Editing a nanobody against a tail fiber assembly protein

The target, a tail fiber assembly protein from Enterobacterales: MNYIFSAKNNAFYPVDMKDDYVIAGTWPEDGTLIDEEVFSKYALNLPPVGKIRGSEAGLPVWIDAPSLSHDEIVAIAEQKKSALRATADSEIAWRQDAVDVAMANEQEIDGLVKWKKYRVLLMRVDISKAPDINWPGVPA

The starting binder, a nanobody of 116 residues: QLQLVESGGGLVQAGGSMRLSCAASGTISNYLVGWHRQAPGKQRELVAKIFRSYIVYDDSVKGRFTISRDNTKNTVYLQMNSLKVEDTAVYYCAARDALFVGPEYWGQGTQVTVSS

Structure prediction before any mutation:
């Protein structure tokens, strides 16, 4: 499978779809043909920690991820807090149901207490302090 | 903007089989799509990923699990055979555009429980 890389667009284009891109008027003028190993490294694998894909001399390379604004950092922290809250809500809800109908075992009761404690700590997290946030540990 | 919905999870006895589906809200032909799983108390781990004919499996599932895709249905499947208790986890579908830099999208997950 052959691809070109456009440094201008920071994007790969499959050569076997060139006609579709030409018809759409989106085939890049600055494409460099790349081999399968380069495509796999930069398109099919995660960047190293702290890196994103960029370009050098028309070829893909890993570069340092650009700095995010404070608002962007806070938004990412908010998404994390929301996701952790949703997990905690789910873990609490079914255990609470078991307690409410007198069917809970010891593990479910203990887990309920741990997840409720976790959720209290989580809701106290101040995302405006991102990136310097101490996230509470997730119960086992 | 891409939404992923997993289905097909549930309870199964060890040695059994189960098929998970990941339905996407839009075209995923240029997406690298992966199944991940997270067992209680463990880190989320990649199980398998697919991009066109490129497929990778985690060593722990090779020979037992098969990832496949149907681009006409915008759906990726995970066929799980010879299930073991240690396969018990929440299974998540994730997708990102392989060609352009962009966000990774995640589903909400589906529980798979393998009983002895």
């Amino acid at each position: 499978m052959n691809y070109i890389f456009s440094a201008k667009n920071n994007a790969f284009y499959p050569v076997d779809m060139k006609d579709d891109y030409v018809i759409a008027g989106t085939w890049p003028e600055d494409g460099t043909l790349i081999d399968e190993e380069v495509f796999s490294k930069y398109a099919l694998n995660l960047p190293p920690v702290g890196k994103i894909r960029g370009s050098e001399a028309g070829l893909p390379v890993w570069i340092d991820a650009p700095s995010l604004s404070h608002d962007e950092i806070v938004a990412i922290a908010e998404q994390k807090k929301s996701a952790l809250r949703a997990t905690a809500d789910s873990e609490i809800a079914w255990r609470q149901d078991a307690v409410d109908v007198a069917m809970a075992n010891e593990q479910e009761i203990d887990g309920l207490v741990k997840w409720k404690k976790y959720r209290v700590l989580l809701m106290r997290v101040d995302i405006s302090k991102a990136p310097d946030i101490n996230w509470p540990g997730v119960p086992a | 903007q891409l939404q992923l919905v997993e289905s097909g999870g549930g309870l199964v006895q060890a040695g059994g089989s189960m098929r998970l589906s990941c339905a996407a809200s839009g075209t995923i032909s240029n997406y690298l799509v992966g199944w991940h799983r997270q067992a209680p108390g463990k880190q989320r781990e990649l199980v398998a990923k697919i991009f066109r004919s490129y497929i990778v499996y985690d060593d722990s599932v090779k020979g037992r699990f098969t990832i496949s895709r149907d681009n006409t249905k915008n759906t990726v499947y995970l066929q799980m055979n010879s299930l073991k208790v240690e396969d018990t986890a929440v299974y998540y579908c994730a997708a990102r555009d392989a060609l352009f830099v962009g966000p990774e999208y995640w589903g909400q997950g589906t529980q798979v429980t393998v009983s002895s």

Every structure and binding effect here is computed, not measured. Numbering runs sequentially along each chain rather than following an antibody scheme.

The site spans helices, strands and loops. The binder's CDR1 and CDR2 loops gather around the target's helical Leu44, with CDR2 also reaching Phe39 and the acidic Asp16. CDR3 lies along the target's stretch from Ala11 to Pro14. Each step edits the baseline, meaning the best design so far, and only improvements carry forward.

Step 1. Does the K49M variant lose affinity for the target?

Result: Yes, predicted affinity drops. Lys49 in CDR2 donates a hydrogen bond to the backbone of the target's Leu44. Methionine has similar reach but cannot make that bond, which may be why the variant has no reliable placement.

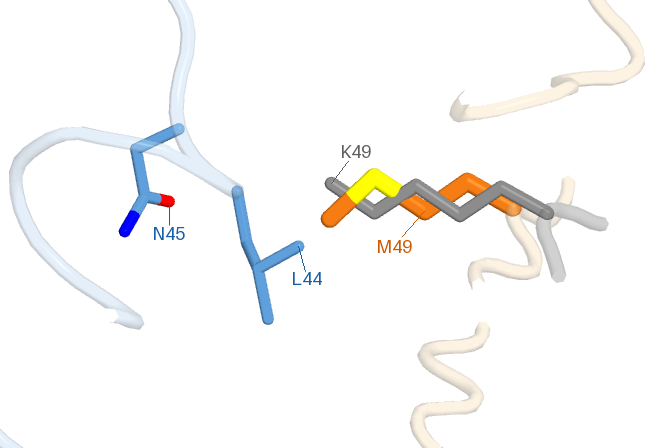
K49M beside the target's Leu44 and Asn45, with the old side chain gray, the new one orange and target residues blue. Here and below, any dashes link polar atoms that lie close in one sampled model; the text goes by what most predictions agree on, which may be fewer bonds.

Step 2. What's the verdict on L32Y?

Result: Unfavourable, with much weaker predicted binding. Leu32 in CDR1 rests against the target's Leu44, one hydrophobic side chain on another. With tyrosine the complex becomes uncertain, perhaps because the larger, rigid ring does not fit.

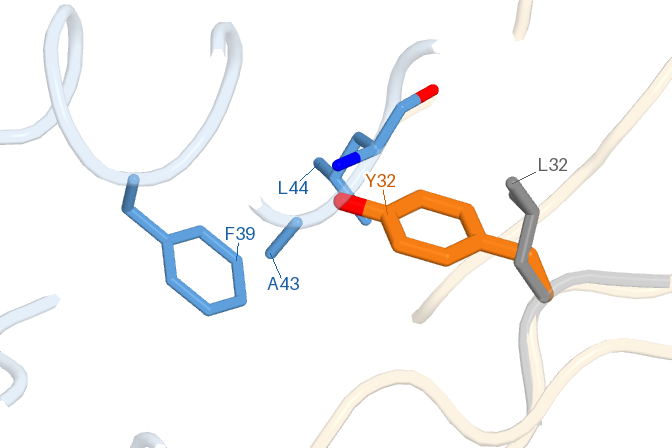
L32Y near the target's Phe39, Ala43 and Leu44.

Step 3. Is R52M an edit I'd regret ordering?

Result: Probably, as modelled binding gets far worse. Arg52 in CDR2 forms a salt bridge with the target's Asp16. Methionine stays long but is uncharged, and no convincing complex emerges, suggesting that the charge matters.

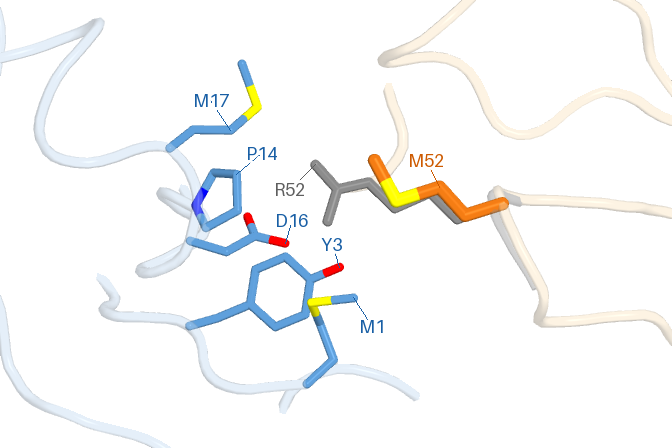
R52M near the target's Met1, Pro14 and Asp16.

Step 4. Do F51R and Y54M together disrupt association with the target?

Result: Yes, severe disruption is predicted. In CDR2, Phe51 covers the target's Phe39 and Leu44, while Tyr54 also leans on Leu44. The variant cannot be placed with confidence. Removing two rings and adding a charge probably suits this hydrophobic patch poorly, though neither edit can be blamed alone.

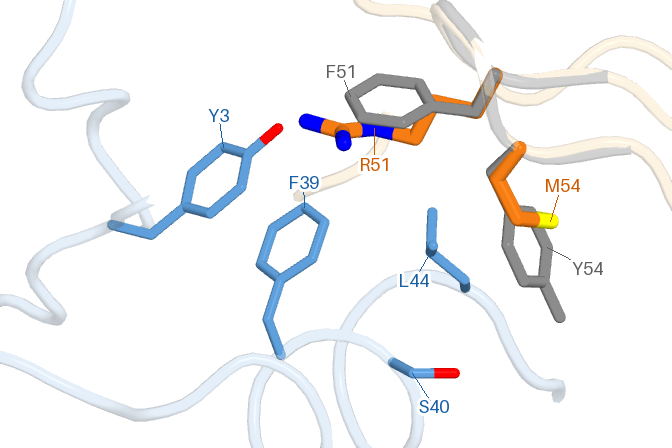
F51R and Y54M near the target's Phe39, Ser40 and Leu44.

Step 5. Does R52S push affinity up or down?

Result: Down, by prediction. The salt bridge to the target's Asp16 disappears, the short serine finds no lasting partner, and the binder shifts position. Again, the lost charge pair is a likely cause.

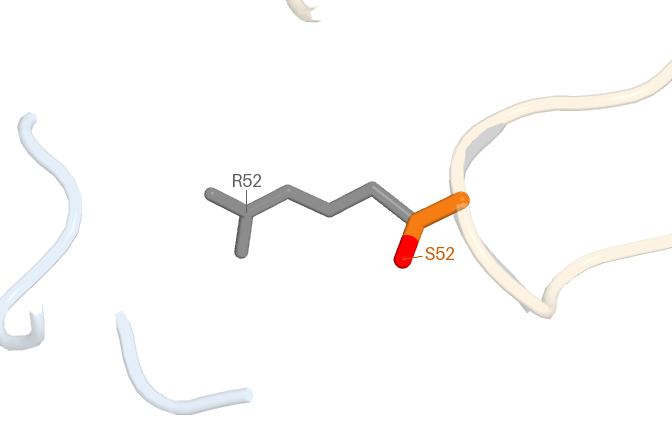
R52S, with no target residue close enough to draw.

Step 6. What happens to binding when the binder carries L99G?

Result: Binding is expected to deteriorate sharply. Leu99 in CDR3 nestles among the target's Tyr3, Phe12, Pro14 and Phe39, and its backbone hydrogen bonds to Arg53 and the backbone of Phe12. Glycine presumably empties that pocket and loosens the loop, leaving the binder's position unresolved.

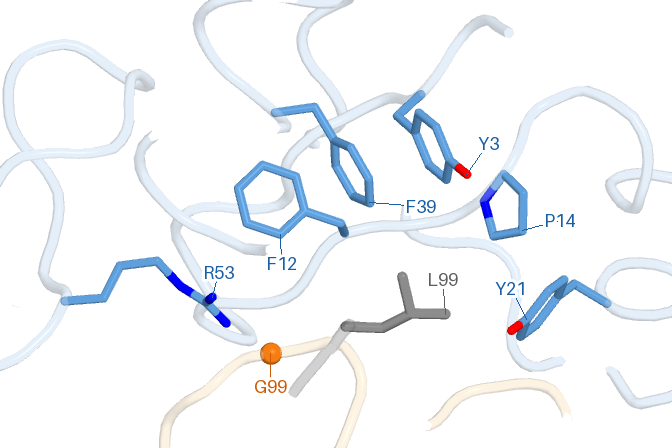
L99G among the target's Tyr3, Phe12, Pro14 and Phe39.

Step 7. Does the F100W variant lose affinity?

Result: No, it gains predicted affinity. Phe100 in CDR3 lies against the target's Ala11 and Tyr13. Tryptophan keeps Ala11 and trades Tyr13 for Asn9, while the binder's Val101 picks up the target's Ile52. The broader ring may seat the loop better. F100W joins the baseline.

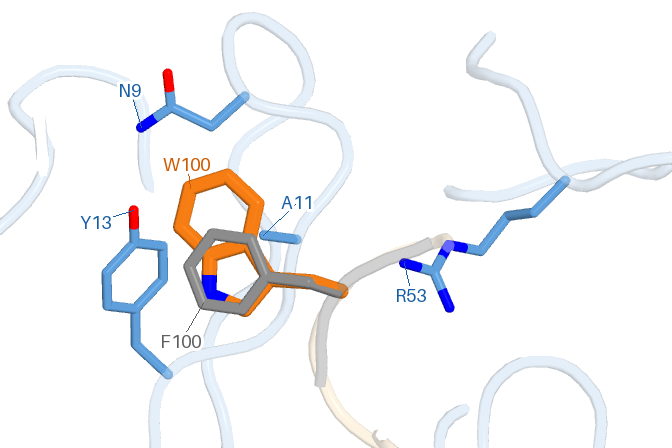
F100W near the target's Asn9, Ala11 and Tyr13.

Step 8. What's the verdict on V101P?

Result: Favourable, as computed binding improves. Val101 in CDR3 touches the target's Ile52 and Arg53, whereas proline meets Asn10. The binder's Trp100 now reaches the target's Tyr13, although Leu99 gives up its backbone bond to the target's Arg53. Proline restricts the backbone and may hold the loop in a useful shape. The baseline now carries F100W and V101P.

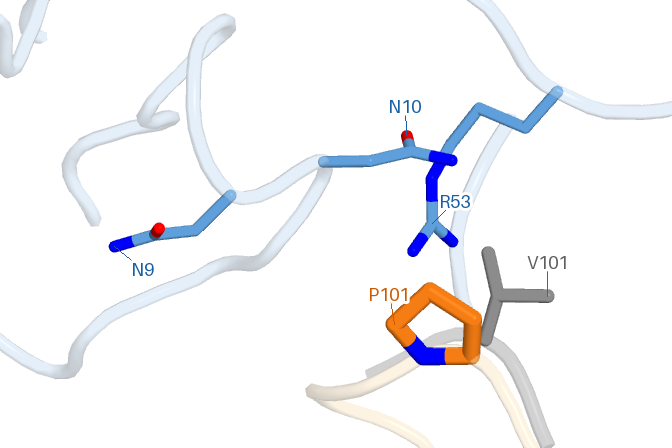
V101P near the target's Asn9, Asn10 and Arg53.

Step 9. Would I regret ordering L99D?

Result: Probably, since predicted binding is much worse. The baseline's Leu99 sits against the target's Phe12 and Phe39, keeping its backbone bond to Phe12. Aspartate yields no dependable complex, plausibly because burying a negative charge between aromatic rings is costly.

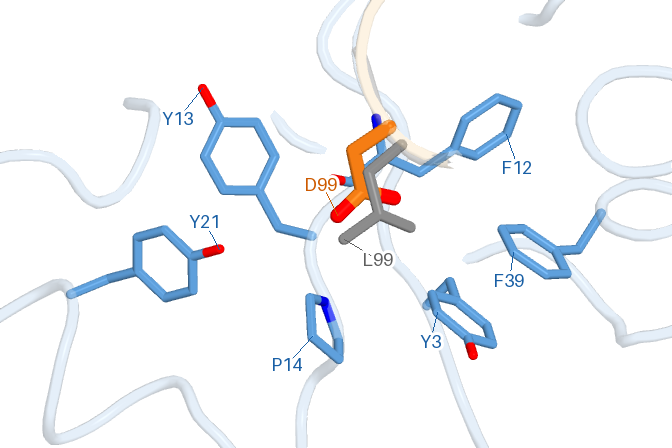
L99D among the target's Phe12, Pro14 and Phe39.

Step 10. Does L99V disrupt the binder's association with the target?

Result: Yes, modelled association is badly disrupted. Valine is hydrophobic too, yet the binder finds no clear seat. Being shorter and branched next to the backbone, it may fail to reach the target's Phe12 and Phe39 as leucine does.

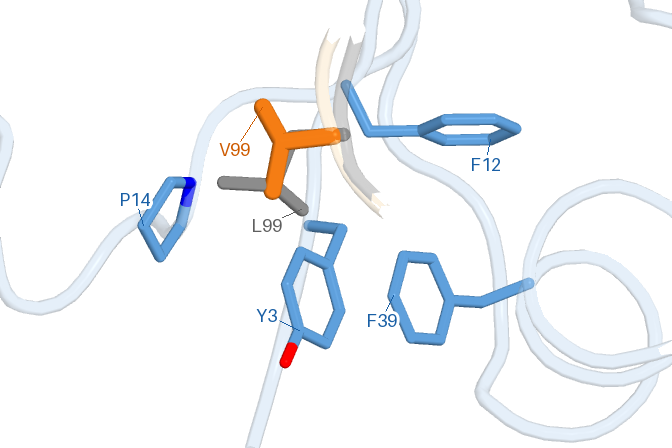
L99V among the target's Tyr3, Phe12, Pro14 and Phe39.

Step 11. Do W100L and P101L together move affinity up or down?

Result: Predicted affinity goes down. The binder's Trp100 covers the target's Asn9, Ala11 and Tyr13, but Leu100 only grazes Ala11 and Arg53. At binder position 101, leucine keeps the target's Asn10 and adds Arg53. The binder's Arg52 gains the target's Pro14 and regains the Asp16 salt bridge, which has lapsed in the baseline. Lost ring contact or loop stiffness may outweigh those gains, but the paired edits cannot tell us which.

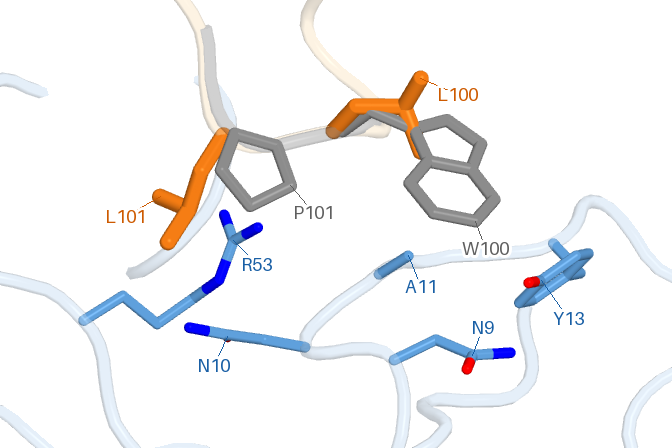
W100L and P101L near the target's Asn9, Asn10, Ala11, Tyr13 and Arg53.

Step 12. What happens to binding with P101T?

Result: It is predicted to deteriorate greatly. The binder's Pro101 rests on the target's Asn10, while the threonine variant has no trustworthy arrangement. This fits the idea that proline's ring helps shape CDR3.

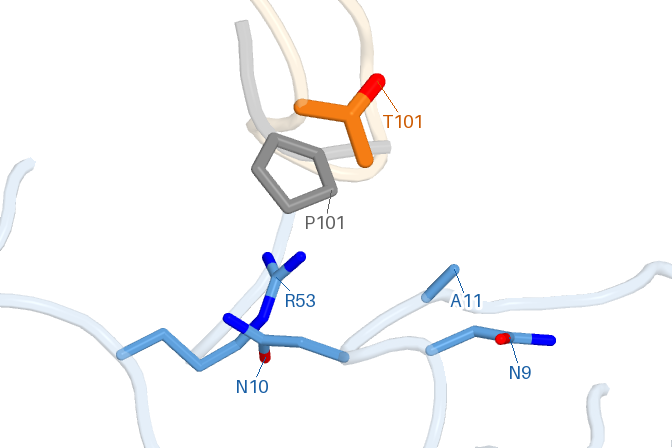
P101T near the target's Asn9, Asn10, Ala11 and Arg53.

Step 13. Does the variant with N30S and W100R lose affinity?

Result: No, computed affinity rises. Position 30 in CDR1 makes no consistent target contact as asparagine or serine. Arg100 gives up tryptophan's packing and merely brushes the target's Asn10, Ala11 and Arg53, while the binder's Arg52 recovers its salt bridge to Asp16. That bridge also returns in step 11, so the contacts do not readily explain the gain, and neither edit earns sole credit. Both join the baseline.

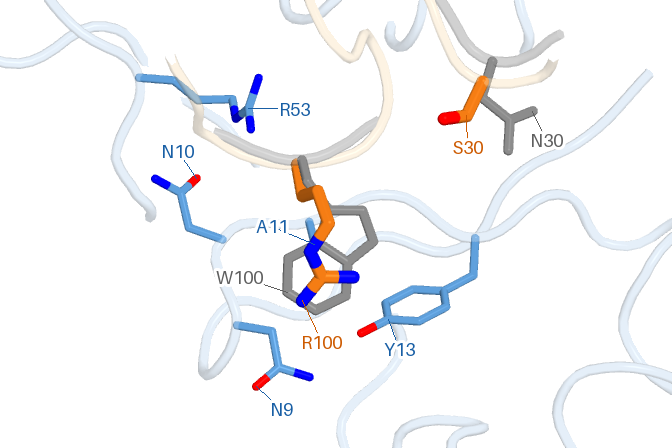
W100R and N30S, shown with the target's Asn10, Ala11 and Arg53.

Step 14. What's the verdict on R52D?

Result: Unfavourable, with far weaker binding expected. The binder's Arg52 now touches the target's Met1 as well as pairing with Asp16. Aspartate would put like charges near each other, a plausible reason that no definite complex appears.

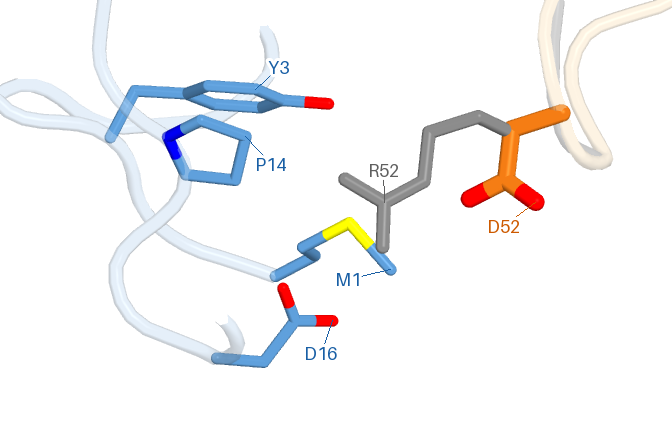
R52D near the target's Met1, Pro14 and Asp16.

Step 15. Is R52Q something I'd regret ordering?

Result: Probably, because modelled binding falls steeply. Glutamine can hydrogen bond, but it is neutral and shorter than arginine. The binder's placement turns doubtful, suggesting that polarity alone cannot replace the salt bridge to the target's Asp16.

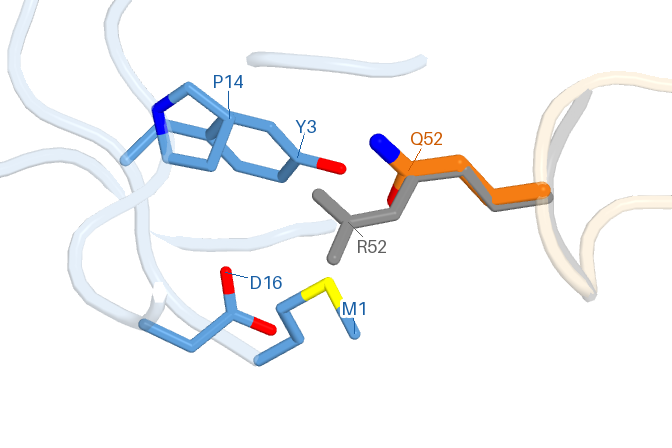
R52Q near the target's Met1, Pro14 and Asp16.

Step 16. Does L99R disrupt association?

Result: Yes, predicted association suffers heavily. Arg99 retains the backbone bond to the target's Phe12, still touches Phe12 and Pro14, and adds a hydrogen bond to Tyr21. However, it loses Phe39. The new bond apparently cannot repay that loss and the cost of a charge in a hydrophobic pocket.

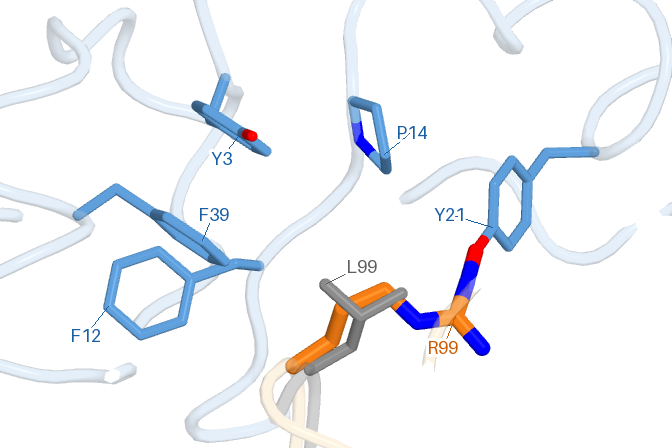
L99R among the target's Phe12, Pro14, Tyr21 and Phe39.

Step 17. Does V33T push affinity up or down?

Result: Neither direction, the prediction suggests. Valine and threonine are similar in shape, and neither engages the target steadily from this CDR1 position. The baseline keeps Val33.

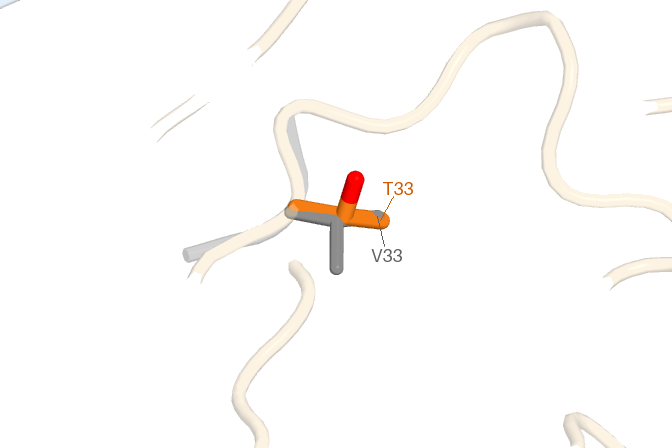
V33T, with no target residue close enough to draw.

The best design carries N30S, F100R and V101P relative to the start, and it is predicted to bind far better, with a confidently modelled interface.

Its sequence: QLQLVESGGGLVQAGGSMRLSCAASGTISSYLVGWHRQAPGKQRELVAKIFRSYIVYDDSVKGRFTISRDNTKNTVYLQMNSLKVEDTAVYYCAARDALRPGPEYWGQGTQVTVSS

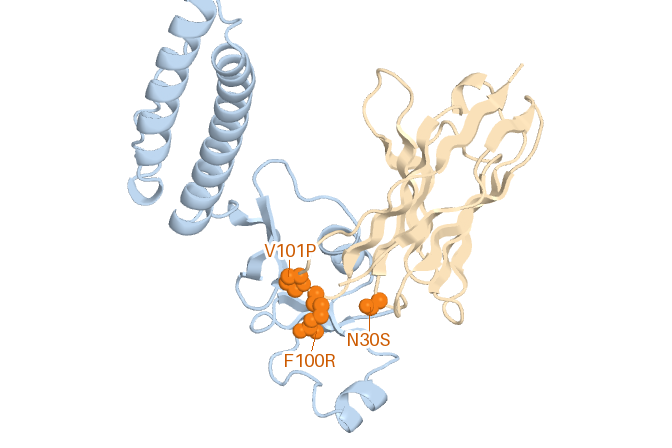
The whole final complex, with the target pale blue, the binder pale orange and side chains that differ from the start as orange spheres.

So what does this target want? The predictions favor leucine at binder position 99, fitted against the target's Phe12, Pro14 and Phe39 and joined backbone to backbone with Phe12. They favor arginine at position 52, facing the target's Asp16. Around the target's Leu44, they favor the binder's hydrophobic cluster of Leu32, Phe51 and Tyr54, with Lys49 and Arg96 bonding to the target's backbone at Leu44 and Ala43 respectively. Proline does best among the residues tried at binder position 101. Position 100 is more open, since tryptophan beats phenylalanine and arginine does better still alongside N30S, despite little contact.

The predictions argue against shrinking or charging the binder's Leu99, neutralizing or reversing Arg52, putting tyrosine at 32 or threonine at 101, removing Lys49's hydrogen bond donor, and replacing the rings at 51 and 54 together.